Client: The target is UPF0215 protein NEQ431 from Nanoarchaeum equitans.

Target sequence: MKKFARFIGIDDGYFVRNVHKKTKLIGAITKHTILDGVLSREITIDGDDVSEKIIDMIKNSNHYYQIRGIILYGITFAGFNIADVELIYKNLGLPIIIVMERPPKDIFYKAIEKYKPNGIELIKKAGPIYKTKTPFGYTYYQVYGIDKDTASNIINNLAIVSKIPEPARVAHMIARGVTKGDSSKPRAGGDSNPGPAG

Starting antibody Fv: VH: QVQLQESGPGLVKPSETLSLTCTVSGYSINDYYVHWVRQAPGKGLEWLGYIYYTGWTDYNTPFTSRLTISVDTSKNQFSLKLSSVTAADTAVYYCARDEETLEYGSGRIFEGYFDEWGQGTLVTVSS VL: EIVLTQSPDFQSVTPKEKVTITCRASQSIGSYIHWYQQKPDQSPKLLIKYASESFSGIPSRFSGSGSGTDFTLTINSLEAEDAATYYCQQSNSWPYTFGQGTKLEIK

Folding the sequences together gives this model.
């Protein structure tokens, strides 16, 4: 990977079902690991619009022709708004890496089957889950439009403070900061949420 | 202070409906699922089902025809109704909470462990 | 449905000894297993989450290990207050299931 390659990390913000209808979608553009731009859109909680919003956000940005890949923080956004990696790749021509801290539980797939059944085919398009060792532990990932070994190298080059690559990590922090007021603020109504469990 | 408290009749006649309420306090119901778990005297723990504050619910397979779990968000109350009871339904009934977590990105799902339990209430089905 | 088989069902133990309780799952469940302690006439109390993570406020003598199908709860130096029934519980798949329990008594 070249030192000056730009990547966009994508994540969404805080929401409460039956209270909020939309939340923020954040794109964090890094030049290597240095934040170079921030993009935003709104997406529908449990909706079907995240793929079109990702496409629109990137295609209409000043950074489009400089971005070398997309790093999604998981395949789900705003609850069960599920990214269509095939549609995104077809429209943007950019390789996609989906990152996560752990593989999904079987019970998660059952929830999709019950509450968002059209999401099952979108999940299948993302292919198998791989893992790669980083200095911060194992990162789990899927690829579309890029081979798994190249994606592993990208993850390791961009994972500098956690096993989640910097573009996705920063997108997460910004999304929570703008929707909840503090990127580290614990959940309301109880004791502080413990830090990430292994 | 987080509290879950089960309440309801301790004695139910066979073939009737067992009805329990779990009243919760000290936390936002938006952040947790409530599960019902029972324990027959001298026996192990048996999961019955869960409910989310949106009304989403699911039941253990043996109970799907007899069990109804519901929520009244205005009262922070979760209810369990088990119809057509027999002596085999005699048990201590617990409500327990399971924190919501993010999965596969921003999907909302269970943490999967019960960090707080009610005291439990014994229900005896007596013929 | 995932069956959890604990071993042993019962053990009489001497204080300060190391105690090992196992839980075997009928299929792979990753690390989605949790351990509870239940004393007579009390609700279960969470000890270990996700196979090996100690829950807040739990004494350090309790530890957990394993992944996949074979899991272990260890009490490194048993105290008299640890006499209880111990349960494993999986959260990988519906329905949530519990092991049959392991009762520890003090000799």
């Amino acid at each position: 990977m070249k030192k000056f390659a730009r990547f966009i990390g994508i994540d969404d913000g805080y929401f409460v079902r039956n209270v909020h209808k939309k939340t923020k979608l954040i794109g964090a553009i890094t030049k290597h690991t240095i934040l170079d731009g921030v993009l935003s859109r709104e997406i529908t909680i449990d909706g079907d619009d995240v793929s079109e919003k990702i496409i629109d956000m990137i295609k209409n940005s000043n950074h489009y022709y400089q971005i070398r890949g997309i790093i999604l923080y998981g395949i789900t956004f705003a609850g069960f708004n599920i990214a269509d990696v095939e549609l995104i790749y077809k429209n943007l021509g950019l390789p996609i890496i989906i990152v996560m801290e752990r593989p999904p539980k079987d019970i998660f797939y059952k929830a999709i089957e019950k509450y968002k059944p059209n999401g099952i085919e979108l999940i299948k398009k993302a292919g198998p889950i791989y893992k790669t060792k980083t200095p911060f532990g194992y990162t789990y990932y899927q690829v579309y439009g890029i081979d798994k070994d190249t994606a592993s190298n990208i993850i390791n080059n961009l994972a500098i403070v956690s096993k989640i690559p910097e573009p996705a990590r920063v997108a997460h922090m910004i999304a929570r900061g703008v929707t909840k007021g503090d990127s580290s603020k614990p959940r309301a109504g109880g004791d502080s949420n413990p830090g990430p469990a292994g | 202070q987080v509290q879950l408290q089960e309440s309801g009749p301790g004695l139910v006649k066979p073939s009737e409906t067992l009805s329990l309420t779990c009243t919760v306090s000290g936390y936002s119901i938006n952040d947790y699922y409530v599960h019902w778990v029972r324990q027959a005297p001298g026996k192990g723990l048996e999961w019955l089902g869960y409910i989310y504050y949106t009304g989403w619910t699911d039941y253990n397979t043996p109970f799907t025809s007899r069990l109804t779990i519901s929520v009244d968000t205005s009262k922070n109350q979760f209810s369990l109704k088990l119809s057509s009871v027999t002596a085999a339904d005699t048990a201590v009934y617990y409500c327990a909470r399971d924190e919501e977590t993010l999965e596969y990105g921003s999907g909302r799902i269970f943490e999967g462990y019960f960090d707080e339990w009610g005291q439990g209430t014994l229900v005896t089905v007596s013929s | 449905e995932i069956v959890l088989t604990q071993s042993p069902d019962f053990q009489s133990v001497t204080p300060k000894e190391k105690v090992t309780i196992t839980c075997r799952a009928s299929q792979s469940i990753g690390s989605y297993i949790h351990w509870y302690q239940q004393k007579p006439d009390q609700s279960p109390k969470l000890l270990i989450k996700y196979a090996s993570e100690s829950f807040s406020g739990i004494p350090s003598r309790f530890s957990g290990s394993g992944s996949g199908t074979d899991f272990t709860l260890t009490i490194n130096s048993l105290e008299a207050e640890d006499a209880a029934t111990y349960y494993c519980q999986q959260s990988n798949s519906w329905p949530y299931t519990f092991g049959q329990g392991t009762k520890l008594e003090i000799k």

Consultant: All structures and binding outcomes discussed here are computed predictions, not measurements.

Client: Numbering each chain sequentially, what does heavy-chain Arg108Phe/Phe110Tyr do?

Consultant: It is predicted to bind about as well as the start, which remains the parent sequence. In CDR-H3, Arg108 lies against target Phe15 and Arg17, hydrogen-bonding to the Phe15 backbone. Phenylalanine instead meets target Phe80, Phe108 and Ala111. Heavy-chain Phe110 has a backbone hydrogen bond to target Lys105 and rests on Ile107, whereas tyrosine only grazes both. Gains and losses may cancel.

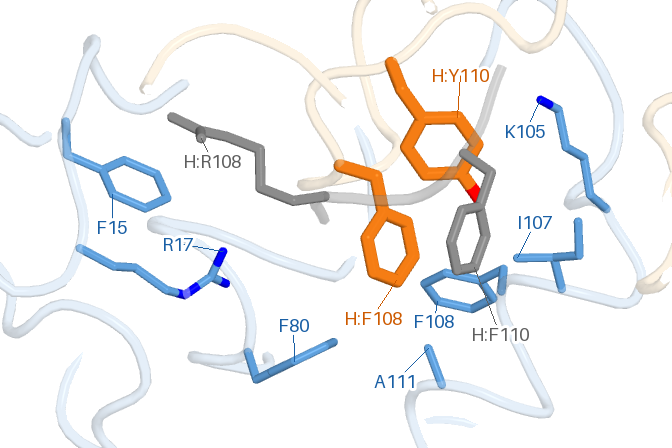
Heavy-chain Arg108Phe/Phe110Tyr, with old side chains gray, new ones orange, and target residues including Phe15, Phe80 and Ile107 blue. Here and below, any dashes link polar atoms that lie close in one sampled model; only those that persist from model to model count as bonds in the text.

Client: What about heavy-chain Arg108Asp/Glu116Tyr?

Consultant: This candidate outperforms the start in silico and becomes the parent sequence. Position 108 leaves target Phe15 and Arg17 for Lys105, whose positive charge plausibly suits aspartate. Also in CDR-H3, Glu116 has no lasting partner, while tyrosine brushes target Ala188 and Gly189. The mutations arrive together and the antibody repositions, so neither can take the credit alone.

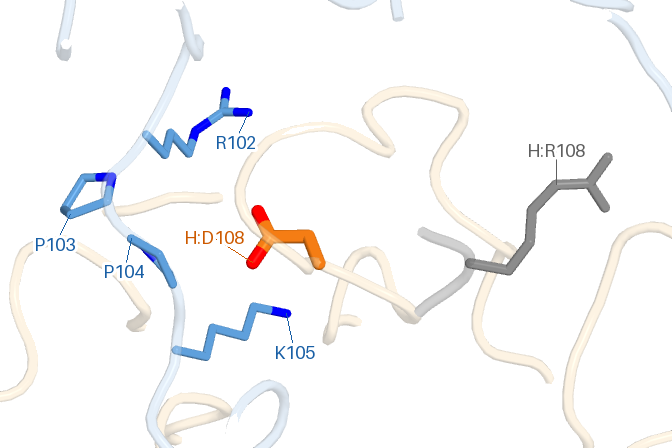
Heavy-chain Arg108Asp beside target Arg102 through Lys105, with the old binder overlaid on the new pose.

Client: How does heavy-chain Gly105Gln fare?

Consultant: Predicted binding is essentially unchanged, so glycine stays. Glutamine keeps this CDR-H3 position's backbone hydrogen bond with target Ile75, adds a hydrogen bond to Asp12, and touches Tyr73 and Gly74. However, heavy-chain Asp31 loses its salt bridge to target Lys180, perhaps offsetting those additions.

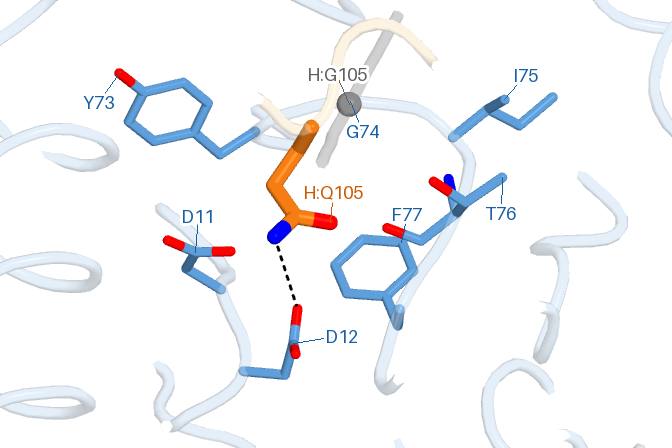
Heavy-chain Gly105Gln with target Asp12, Tyr73, Gly74 and Ile75.

Client: And heavy-chain Trp56Ser, in CDR-H2?

Consultant: It is predicted to bind more weakly and is dropped. Tryptophan's broad ring contacts target Arg17, Phe80 and Tyr115, while little serine offers just a hydrogen bond to Tyr115. Neighbouring heavy-chain Thr57 also loses its backbone hydrogen bond to target Lys114, which may contribute.

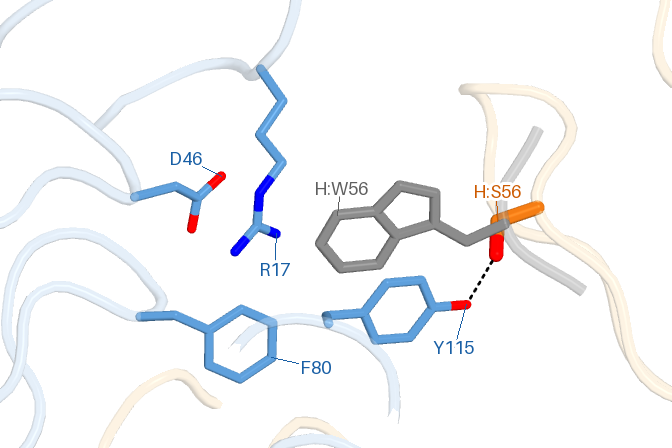
Heavy-chain Trp56Ser with target Arg17, Phe80 and Tyr115.

Client: What happens with heavy-chain Trp56Asn?

Consultant: This candidate ties with the parent sequence in silico and is not kept. Asparagine gives up the ring's contacts without finding a stable partner, so lost bulk alone cannot explain the serine result. As the antibody resettles, heavy-chain Asp31 reaches target Tyr14 and heavy-chain Tyr32 reaches target Ala188, possibly compensating.

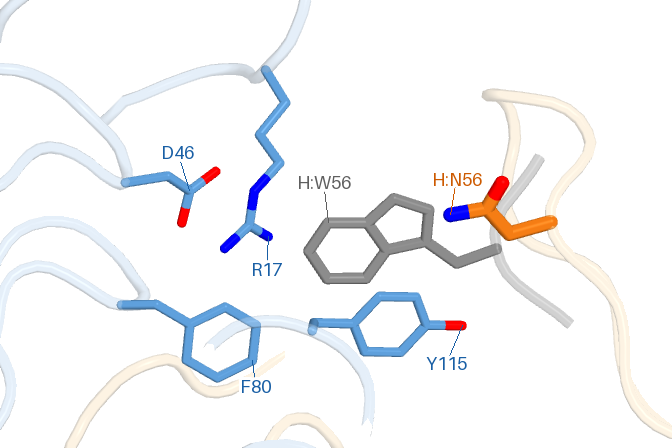
Heavy-chain Trp56Asn with target Arg17, Phe80 and Tyr115.

Client: And heavy-chain Trp56Asp?

Consultant: That mutation is predicted to improve binding and joins the parent sequence. Aspartate relinquishes target Arg17 and Phe80 but both hydrogen-bonds to and sits against Tyr115. The heavy-chain Gly107 backbone also gains a hydrogen bond to target Thr76. Since neutral serine and asparagine bring no benefit, negative charge may suit this patch near target Arg17 and Lys114, although Asp56 forms no modelled salt bridge.

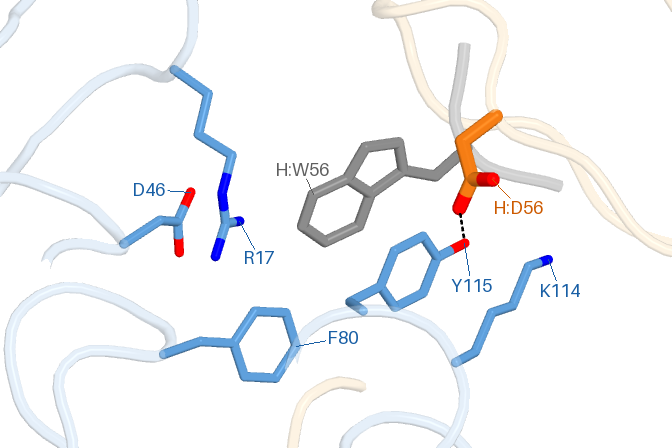
Heavy-chain Trp56Asp with target Arg17, Lys114 and Tyr115.

Client: What does heavy-chain Phe110Glu do?

Consultant: It is predicted to bind far worse, so phenylalanine stays. In the parent sequence, this CDR-H3 ring covers target Ile107 while its backbone bonds to Lys105. With glutamate, the antibody cannot be placed reliably, leaving its contacts unknown. A charged group is probably a poor partner for the hydrophobic isoleucine.

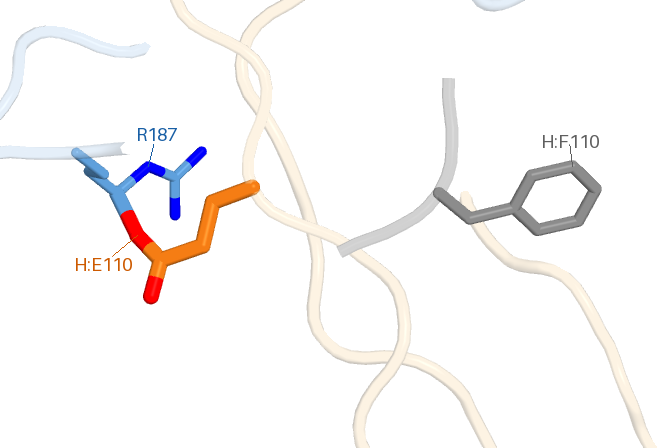
Heavy-chain Phe110Glu with target Arg187, the old binder overlaid on the new pose.

Client: How about light-chain Trp94Arg?

Consultant: This candidate underperforms severely in silico and is discarded. Trp94, in CDR-L3, also leans on target Ile107, and the arginine version yields no trustworthy binding arrangement. The likely lesson is that this helical residue needs an aromatic surface, which a flexible, charged side chain cannot supply.

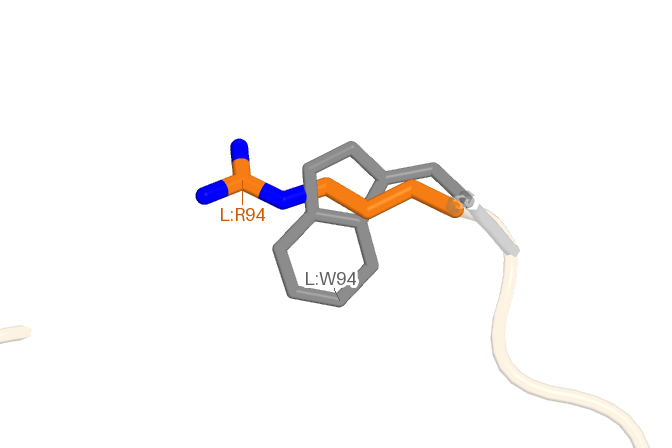
Light-chain Trp94Arg, the old binder overlaid on the new pose, with no target residue near enough to draw.

Client: What comes of heavy-chain Leu102Glu?

Consultant: Computed binding hardly moves, and the parent sequence stands. This CDR-H3 position trades a hydrophobic contact with target Phe15 for a salt bridge to Arg176. Elsewhere, heavy-chain Glu103 gains a salt bridge to target Arg102 while heavy-chain Glu100 loses one to target Arg17, suggesting an even exchange.

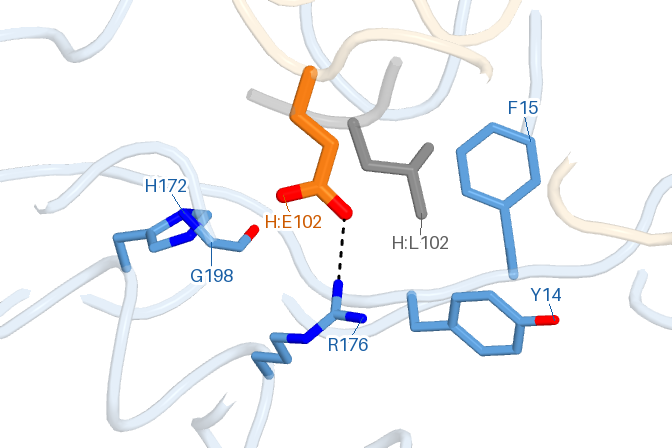
Heavy-chain Leu102Glu with target Phe15 and Arg176.

Client: And heavy-chain Gly105Ile?

Consultant: It is predicted to impair binding and is set aside. Glycine only skims target Tyr73 and Gly74 in the current parent sequence, whereas isoleucine presses against Thr76, Pro104 and Phe108. Accommodating it may cost more than it returns: heavy-chain Asp31 loses its hydrogen bond to target Tyr14 and approaches the similarly charged target Asp191, while heavy-chain Asp56 no longer nestles against target Tyr115.

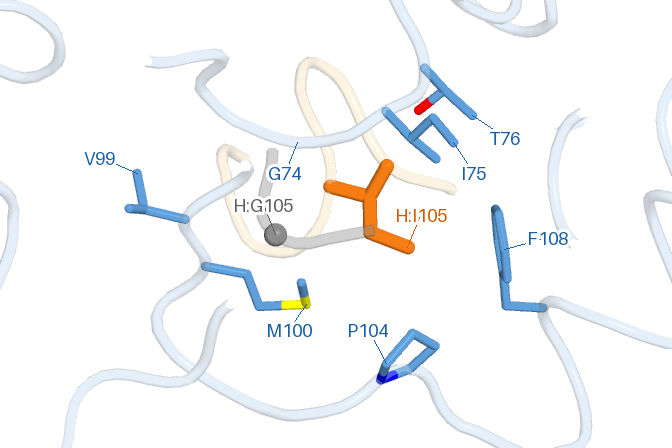
Heavy-chain Gly105Ile with target Thr76, Pro104 and Phe108.

Client: What about heavy-chain Leu102Lys?

Consultant: This candidate is predicted to bind more tightly and becomes the parent sequence. Lysine abandons leucine's contact with target Phe15 and finds no consistent replacement. In the adjusted complex, heavy-chain Tyr52 gains a hydrogen bond to target Arg17, while heavy-chain Gly107 loses its bond to target Thr76. These contacts do not clearly explain the gain.

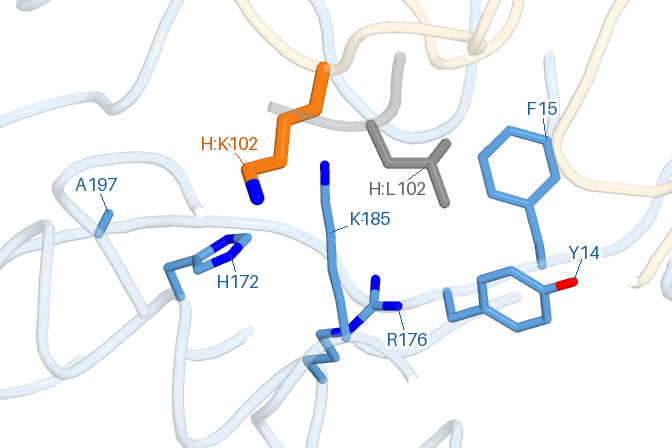
Heavy-chain Leu102Lys with target Tyr14, Phe15 and Arg176.

Client: How does light-chain Ser56His compare?

Consultant: It performs much like the parent sequence in silico, so serine stays. That CDR-L2 serine lightly touches target Asp191 and Asn193. Histidine instead lies against target Arg187 and hydrogen-bonds to it, but the closer contact brings no evident advantage.

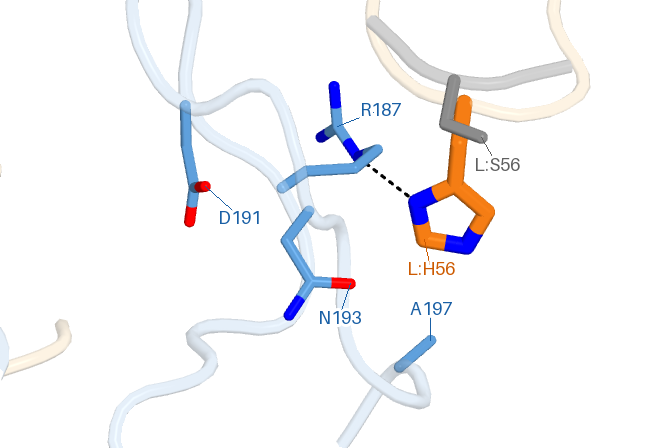
Light-chain Ser56His with target Arg187, Asp191 and Asn193.

Client: What is the prediction for heavy-chain Gly105Tyr?

Consultant: Expected binding is about the same, and the mutation is not carried forward. Glycine's backbone now hydrogen-bonds to target Thr76. Tyrosine replaces that with hydrogen bonds to target Asp11, His172 and the Ala168 backbone, plus contact with Tyr73. As glutamine is also tolerated, isoleucine's problem may be branching near the backbone rather than size, though each has a different parent sequence.

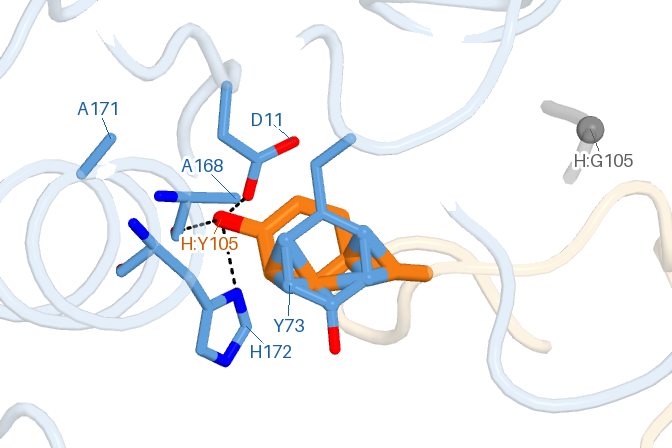
Heavy-chain Gly105Tyr with target Asp11, Tyr73 and His172, the old binder overlaid on the new pose.

Client: And heavy-chain Asp56Arg/light-chain Phe55Asn?

Consultant: Together they leave predicted binding roughly level, and neither is adopted. Arginine still touches target Tyr115 but loses the hydrogen bond and brings positive charge near Arg17. In CDR-L2, asparagine forfeits phenylalanine's contact with target Asp191. A new salt bridge from heavy-chain Glu111 to target Lys185 may compensate, so an acid at heavy-chain 56 does not appear indispensable.

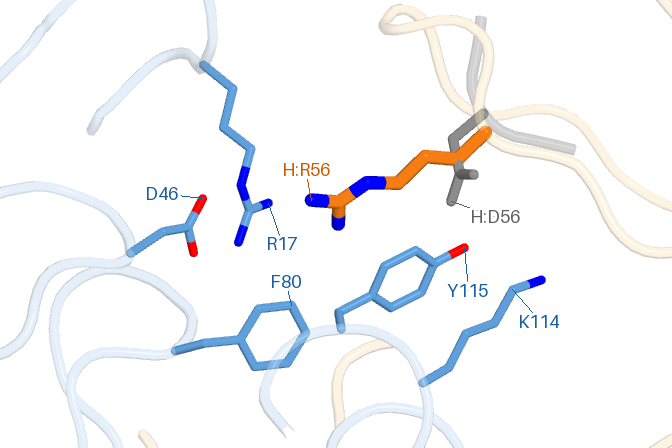
Heavy-chain Asp56Arg with target Arg17, Lys114 and Tyr115.

Client: Which design comes out best overall?

Consultant: The one carrying heavy-chain Trp56Asp/Leu102Lys/Arg108Asp/Glu116Tyr. It is predicted to bind far better than the start, with a confidently modelled interface.

Its sequence is: VH: QVQLQESGPGLVKPSETLSLTCTVSGYSINDYYVHWVRQAPGKGLEWLGYIYYTGDTDYNTPFTSRLTISVDTSKNQFSLKLSSVTAADTAVYYCARDEETKEYGSGDIFEGYFDYWGQGTLVTVSS VL: EIVLTQSPDFQSVTPKEKVTITCRASQSIGSYIHWYQQKPDQSPKLLIKYASESFSGIPSRFSGSGSGTDFTLTINSLEAEDAATYYCQQSNSWPYTFGQGTKLEIK

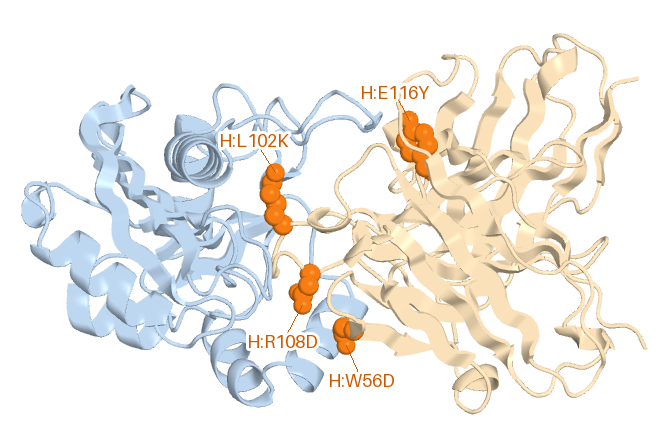
The whole final complex, with the target pale blue, the binder pale orange and side chains that differ from the start as orange spheres.

Client: What does this target want from a binder?

Consultant: The predictions most clearly favor aromatic side chains around target Ile107, supplied by heavy-chain Phe110 and light-chain Trp94 and Tyr96. Alongside them, light-chain Asn92 pairs its backbone with those of target Asp106 and Ile107. Target Arg102 is met by light-chain Tyr32 and Tyr50 and a salt bridge from light-chain Glu53.

Beyond that patch, they favor well-placed heavy-chain acids: Asp56 at target Tyr115, Asp31 at target Lys180 and Glu99 at target Lys185. In the same chain, lysine is preferred at 102 for unclear reasons, Asp108 and Tyr116 are supported only as a pair, and glycine suffices at 105.

They argue against charged replacements for heavy-chain Phe110 or light-chain Trp94, serine at heavy-chain 56 and isoleucine at heavy-chain 105. Extra local contacts alone are a poor guide to predicted binding, because the rest of the interface often rearranges with them.